The target is a MIP18 family-like domain-containing protein from Sulfurihydrogenibium. Its site combines a helical surface with neighbouring loops, and the binder is an 82-residue minibinder.

Target sequence: MVQKIYEIMKDIYDPEIPLNFVDLGLIKSITLNGNEVNIVMTLTSPECPLKDVIVQNIQNRILSEIENVEKVNIYFDFTKVWTASDISKEGREKLKKLGWNL

Starting binder: NLTKKERIKERIEKQFKEFIKEVKEEGGDEEIIKILEELLEKLKKESPENTKKIGRYSSLLLLFKFAPENPGGWPYAKRYAQ

Modelled complex:
């Protein structure tokens, strides 16, 4: 179940950087309590004006793609500042192919 | 009579139609309208059982709705639609 949620997160892209949330290194944990999913994550910027859109997108995708989930809770943790070094090797290769230089 | 998956697909289709109407009424970019209409036609043909593809259409709709509020949003939304 949790692995399916990670696969969904790999298919949800940051609106500013064209890379999924897993490759960006934004996901801190995904846990399942009964029919409730709890996601602890960060963003590339704590002041992202699209936080509500990001939450809505994640919730919509998980609720629509996994039948046994009734609620998705998103918790933002900004205690560690995100940097480009958090991007996975796979993520760096994808950005390079798109002409992005970090 | 409709399953949960069928209701989700119909809701996303309705949201696409409403958004396309809004963009047209506001005099929006015809290239964007064409992309959205092509996406809606593809969505209509998609099986409700293909939940990952249905979910991607929901993501695309959100991206296009919020692109004007984010510098670089339109190029990103257009690339995502490919």
């Amino acid at each position: 179940m949790v692995q399916k949620i990670y696969e969904i997160m790999k298919d949800i892209y940051d609106p500013e950087i064209p890379l999924n949330f897993v490759d960006l290194g934004l996901i801190k944990s995904i846990t399942l309590n009964g029919n409730e999913v709890n996601i602890v994550m960060t963003l590339t910027s704590p002041e992202c004006p699209l936080k509500d859109v990001i939450v809505q997108n994640i919730q919509n995708r998980i609720l629509s793609e996994i039948e046994n989930v009734e609620k998705v809770n998103i918790y933002f943790d900004f205690t560690k500042v995100w940097t480009a070094s958090d991007i996975s090797k796979e993520g760096r290769e994808k950005l390079k192919k798109l002409g992005w230089n970090l | 009579n409709l399953t949960k998956k069928e209701r989700i697909k119909e809701r996303i289709e309705k949201q696409f139609k409403e958004f396309i109407k809004e963009v047209k009424e506001e005099g929006g970019d015809e290239e964007i309208i064409k992309i959205l209409e092509e996406l809606l036609e593809k969505l209509k043909k998609e099986s409700p059982e293909n939940t990952k593809k249905i979910g991607r259409y929901s993501s695309l709709l959100l991206l296009f709705k919020f692109a004007p509020e984010n510098p670089g949003g339109w190029p990103y939304a257009k690339r995502y639609a490919q």

All structures and outcomes here are computed predictions, not laboratory measurements. Each step makes substitutions in the running best, which is initially the starting binder.

## Step 1: Positions 8 and 56

In what direction, if any, would Ile8 to Leu with Arg56 to Lys move binding?

Prediction: Downward. In the starting binder, Ile8 in helix 1 rests against target Ser64, while Arg56 in helix 3 forms a salt bridge with target Asp11. Both substitutions are conservative, yet the variant cannot be placed reliably on the target, and neither can be blamed alone.

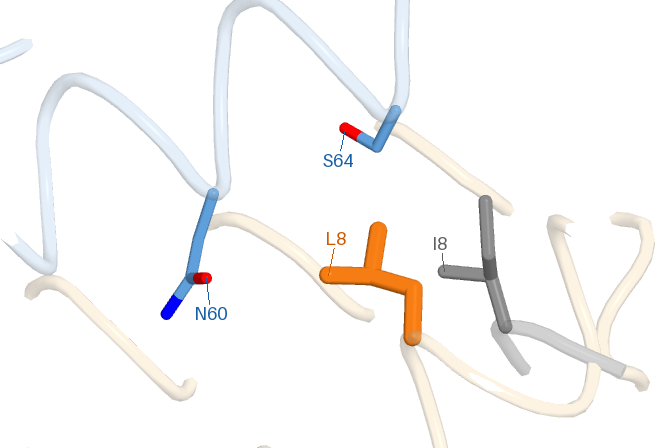
Ile8 to Leu near target Asn60 and Ser64, with the old side chain gray, the new one orange and target residues blue. Only one of the repeated predictions is pictured each time, with dashes for its possible hydrogen bonds; the discussion ignores those that don't recur across predictions.

## Step 2: Positions 55 and 56

Does Gly55 to Tyr with Arg56 to Lys improve binding?

Prediction: No, it makes binding worse. Gly55 in helix 3 grazes target Arg61, Ser64 and Glu65, and the variant has no dependable bound arrangement. A ring may not fit there, although Lys56, shared with step 1, could also be responsible.

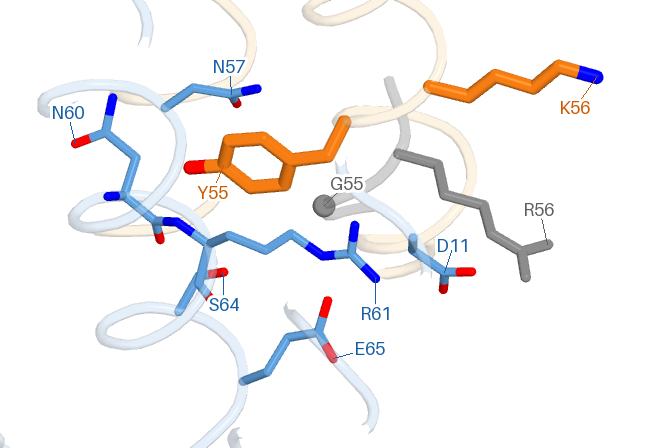
Gly55 to Tyr and Arg56 to Lys near target Asp11, Arg61, Ser64 and Glu65.

## Step 3: Positions 51 and 80

True or false: Thr51 to Val with Tyr80 to Met strengthens binding.

Prediction: True, binding improves greatly. In helix 3, Val51 keeps threonine's contact with target Glu65 and also meets target Ser64, hydrogen bonding to it through the binder backbone. In helix 4, Tyr80 touches target Tyr13 and bonds to the backbone of target Asp11, whereas Met80 has no lasting partner.

The binder shifts, losing some contact with target Asp11 and Pro15 while its Lys4 reaches the backbone of target Leu63 and Ile66. This new seating may explain the gain, but neither substitution is tested alone. Both enter the running best.

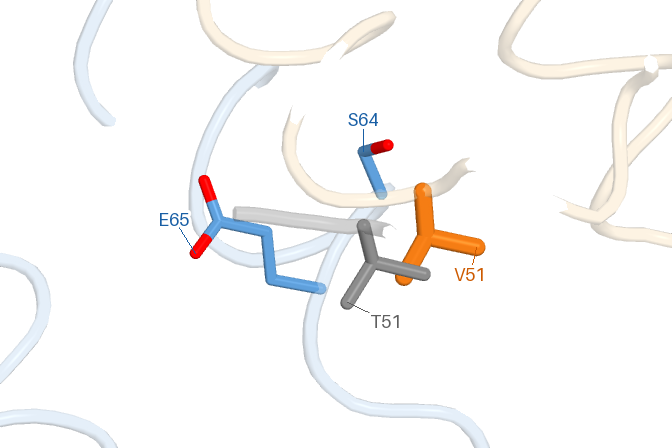
Thr51 to Val beside target Ser64 and Glu65.

## Step 4: Position 3

What verdict would you give Thr3 to Ser for binding?

Prediction: Neutral; binding is about flat. Neither side chain at this loop position steadily touches the target, so the lost methyl group probably matters little. The running best keeps Thr3.

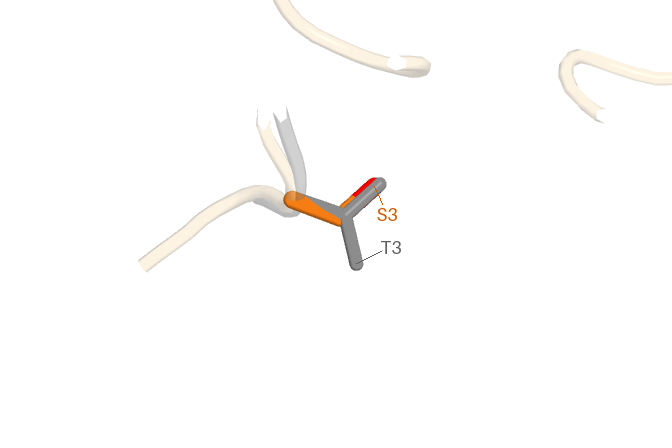
Thr3 to Ser, with no target residue close enough to draw.

## Step 5: Position 66

How does Phe66 to Tyr look for binding?

Prediction: Poor; binding deteriorates sharply. Phe66 in helix 3 nestles among target Pro15, Cys48, Leu50, Val53 and Ile54. Tyrosine keeps only Pro15 and Leu50 from that group and picks up target Glu16. Burying a hydroxyl without a partner is costly, which may turn the ring away from this nonpolar patch.

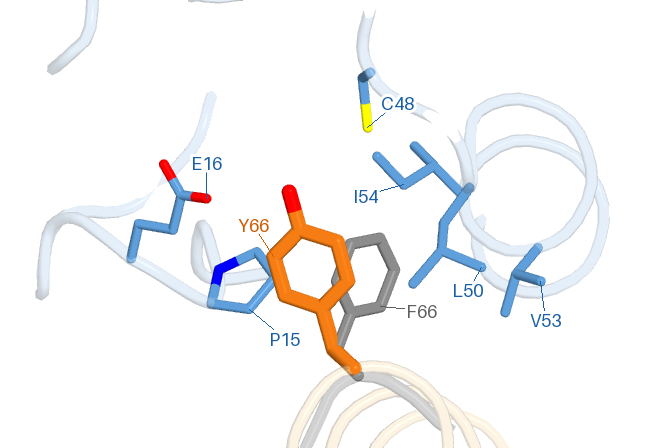
Phe66 to Tyr among target Pro15, Glu16, Cys48, Leu50, Val53 and Ile54.

## Step 6: Position 65

Which tag fits the Lys65 to Thr variant: better, worse or tie?

Prediction: Worse. Lys65 in helix 3 lies against target Val53 and hydrogen bonds to target Gln56. Threonine keeps only the Val53 contact. Its shorter reach may contribute, as may binder Phe66 parting from target Val53, despite new contacts elsewhere.

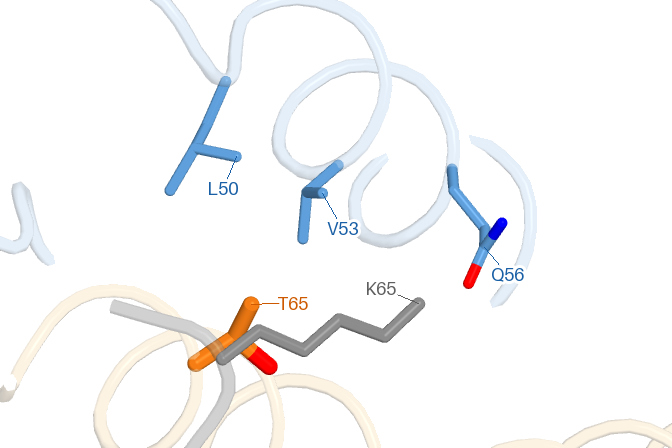
Lys65 to Thr near target Leu50, Val53 and Gln56.

## Step 7: Positions 51 and 55

In what direction, if any, would Val51 to Ser with Gly55 to Asp move binding?

Prediction: Steeply downward. Binder Val51 and Gly55 both face target Ser64 and Glu65, and the variant's placement becomes uncertain. Serine offers less nonpolar surface, while aspartate adds bulk and negative charge near a glutamate. Either could do the damage.

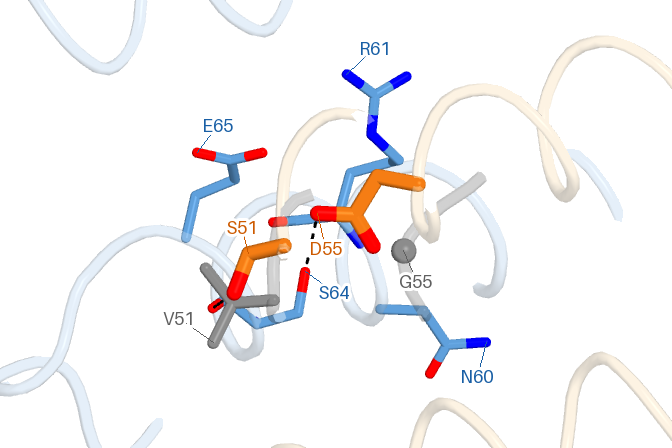
Val51 to Ser and Gly55 to Asp near target Asn60, Arg61, Ser64 and Glu65.

## Step 8: Position 12

Does Ile12 to Val improve binding?

Prediction: No, it makes binding much worse. Binder Ile12 in helix 1 leans on target Asn60, and with valine no convincing complex emerges. That contact hardly explains such a cost for one carbon, so isoleucine may also support the binder's own fold.

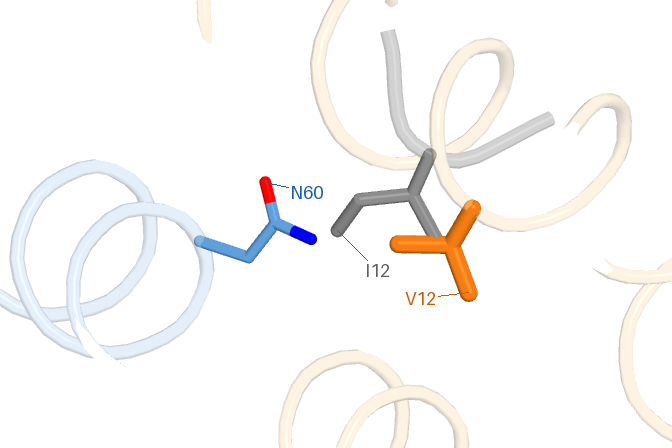
Ile12 to Val beside target Asn60.

## Step 9: Position 4

True or false: Lys4 to Gln strengthens binding.

Prediction: False; binding gets far weaker. Lys4 in helix 1 hydrogen bonds to the target backbone at Leu63, Ile66, Glu67 and Val69. Glutamine retains only the Val69 bond. Lysine's charged tip probably suits the carbonyl oxygens exposed at this helix end better than a neutral amide does.

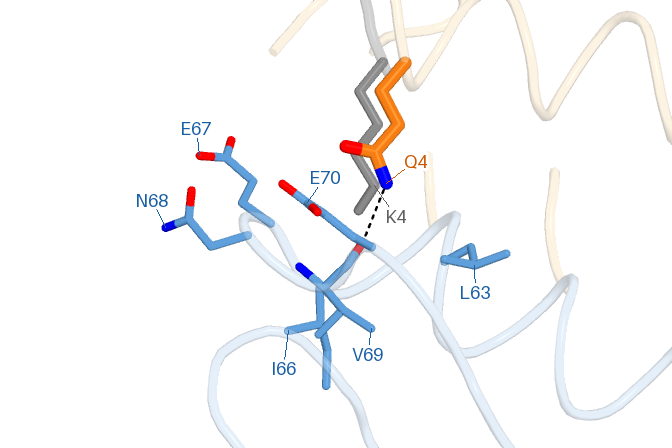
Lys4 to Gln near target Leu63, Ile66, Glu67 and Val69.

## Step 10: Position 59

What verdict would you give Ser59 to Gly for binding?

Prediction: Unfavourable; binding goes down. The hydroxyl of Ser59 in helix 3 hydrogen bonds to target Asn57 and Arg61. Glycine keeps just the bond from its backbone to Asn57. Losing the hydroxyl is the likely cost, and glycine may also loosen the helix.

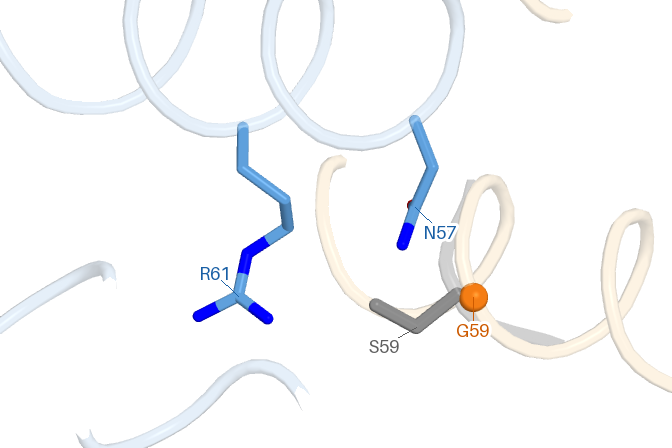
Ser59 to Gly beside target Asn57 and Arg61.

## Step 11: Positions 52 and 58

How does Lys52 to Gln with Ser58 to Asp look for binding?

Prediction: Poor; binding deteriorates greatly. In helix 3, Lys52 lies along target Glu65, which glutamine only brushes. Binder Ser58 bonds to target Asn57 and Asn60, whereas aspartate holds Asn57 but loses Asn60. Removing a positive charge near glutamate or crowding an acid into the interface could each hurt.

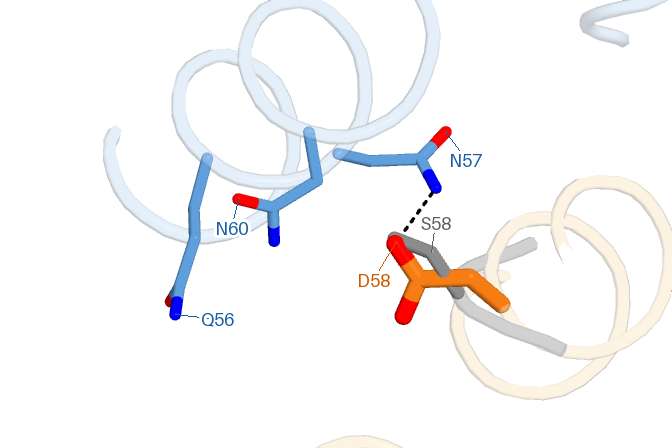
Ser58 to Asp near target Gln56, Asn57 and Asn60.

## Step 12: Position 62

Which tag fits the Leu62 to Ile variant: better, worse or tie?

Prediction: Worse, by a wide margin. Leu62 in helix 3 contacts target Pro15, Val53, Ile54 and Asn57. Isoleucine loses Pro15 and Ile54, and binder helix 1 loses contacts with target Gln56 and Gln59. The two side chains are isomers, so the position of the branch seems to matter.

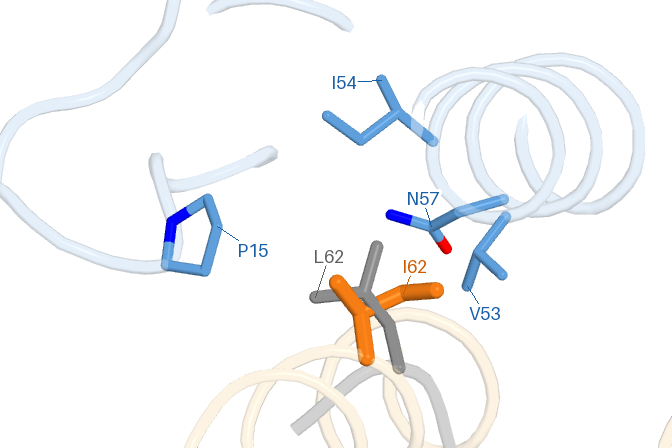
Leu62 to Ile among target Pro15, Val53, Ile54 and Asn57.

## Step 13: Position 59

In what direction, if any, would Ser59 to Asn move binding?

Prediction: Far downward. Asparagine preserves serine's bonds to target Asn57 and Arg61 and adds one to the backbone of target Asp11. However, binder Arg11, Val51 and Lys65 all lose hydrogen bonds to the target. The larger side chain may gain locally while unsettling the wider interface.

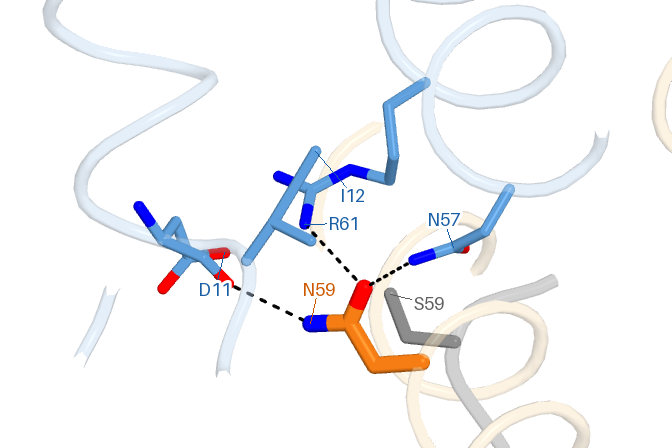
Ser59 to Asn near target Asp11, Ile12, Asn57 and Arg61.

## Step 14: Position 56

Does Arg56 to Tyr improve binding?

Prediction: No, it makes binding worse. Binder Arg56 pairs with target Asp11 while sitting near the like charge of target Arg61. Tyrosine merely skims Arg61. The salt bridge, perhaps helped by arginine's particular shape, appears worth more than relief from that repulsion.

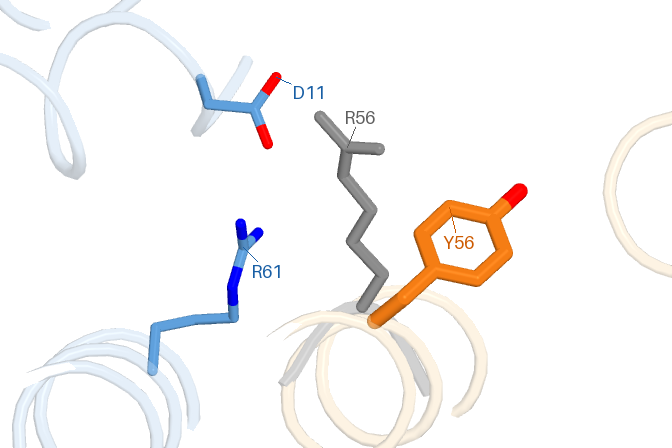
Arg56 to Tyr beside target Asp11 and Arg61.

## Step 15: Position 63

True or false: binder Leu63 to His strengthens binding.

Prediction: True, binding improves. In the running best, this helix 3 leucine has no consistent target contact, whereas histidine settles against target Tyr13. A polar aromatic ring plausibly suits that loop. Binder Gly55 also gains a backbone hydrogen bond to target Arg61, though binder Lys65 loses its bond to target Gln56. His63 joins the running best.

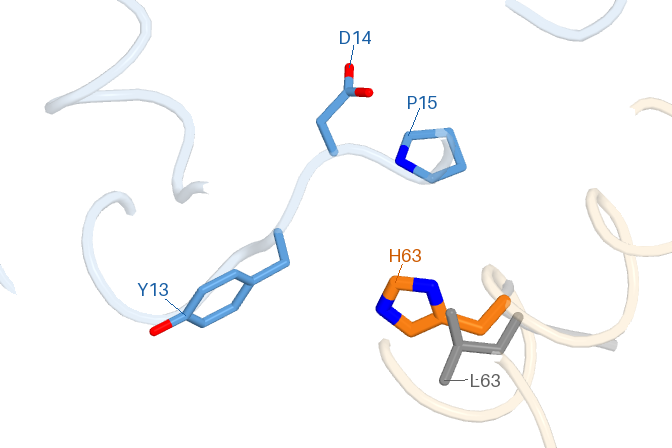
Leu63 to His near target Tyr13, Asp14 and Pro15.

## Step 16: Positions 59 and 73

What verdict would you give Ser59 to Asp with Gly73 to Lys?

Prediction: Unfavourable; binding goes down. Aspartate still bonds to target Asn57 and trades serine's hydrogen bond to target Arg61 for a salt bridge, but binder Phe66 loses target Val53 and Ile54. Extra bulk at 59 may again disturb the fit. Position 73 in helix 4 stays clear of lasting contact, though an indirect effect remains possible.

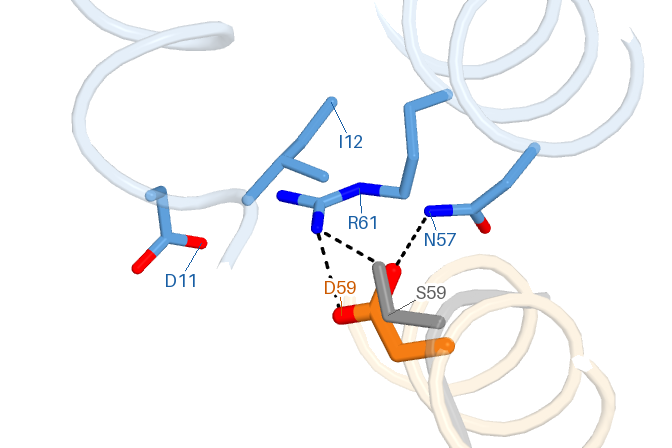
Ser59 to Asp near target Asp11, Ile12, Asn57 and Arg61.

## Step 17: Positions 8 and 12

How does Ile8 to Met with Ile12 to His look for binding?

Prediction: Poor; binding falls steeply. Met8 preserves isoleucine's contacts with target Leu63 and Ser64, but His12 scarcely reaches target Asn60, and binder Lys4, Gln15 and Val51 lose contacts. Step 8 makes position 12 a plausible cause without clearing Met8.

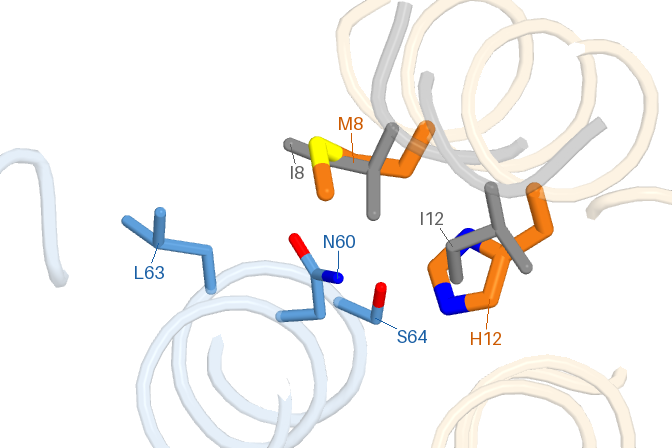
Ile8 to Met and Ile12 to His near target Asn60, Leu63 and Ser64.

## What this target wants

The overall best comes from step 15. It carries Thr51 to Val, Leu63 to His and Tyr80 to Met, and is predicted to bind far better than the start, with a confidently modelled interface.

Final binder: NLTKKERIKERIEKQFKEFIKEVKEEGGDEEIIKILEELLEKLKKESPENVKKIGRYSSLLLHFKFAPENPGGWPYAKRMAQ

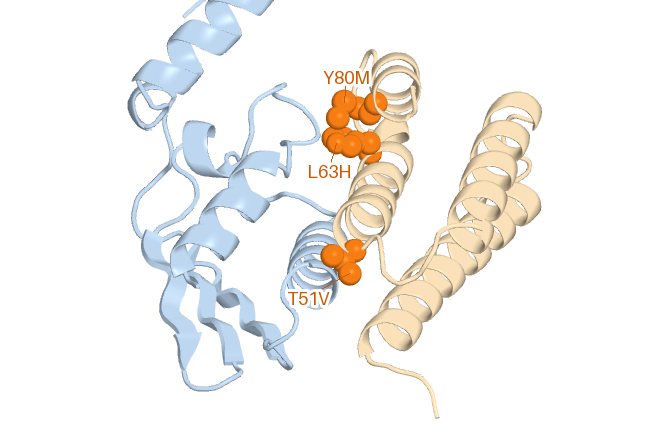
The final complex, with the target pale blue, the binder pale orange and side chains that differ from the start as orange spheres.

In binder helix 1, the predictions favour lysine at 4 for the target's exposed backbone, with isoleucines at 8 and 12. In helix 3, they favour Leu62 and Phe66 on the nonpolar patch around target Val53 and Ile54. Small residues, Gly55, Ser58 and Ser59, suit the polar stretch of target Asn57, Asn60 and Arg61. Around these, binder Arg56 pairs with target Asp11, binder His63 meets target Tyr13, and binder Val51 and Lys52 lie against target Glu65. The preferences at 8, 51, 52, 55 and 58 are less certain, since they rest on paired substitutions.

The predictions argue against adding a hydroxyl at binder position 66, moving the branch at 62, shortening 12 or 65, neutralising 4 or 56, and removing or enlarging the side chain at 59. They favour preserving the fit of the whole interface over gaining a local bond at its expense.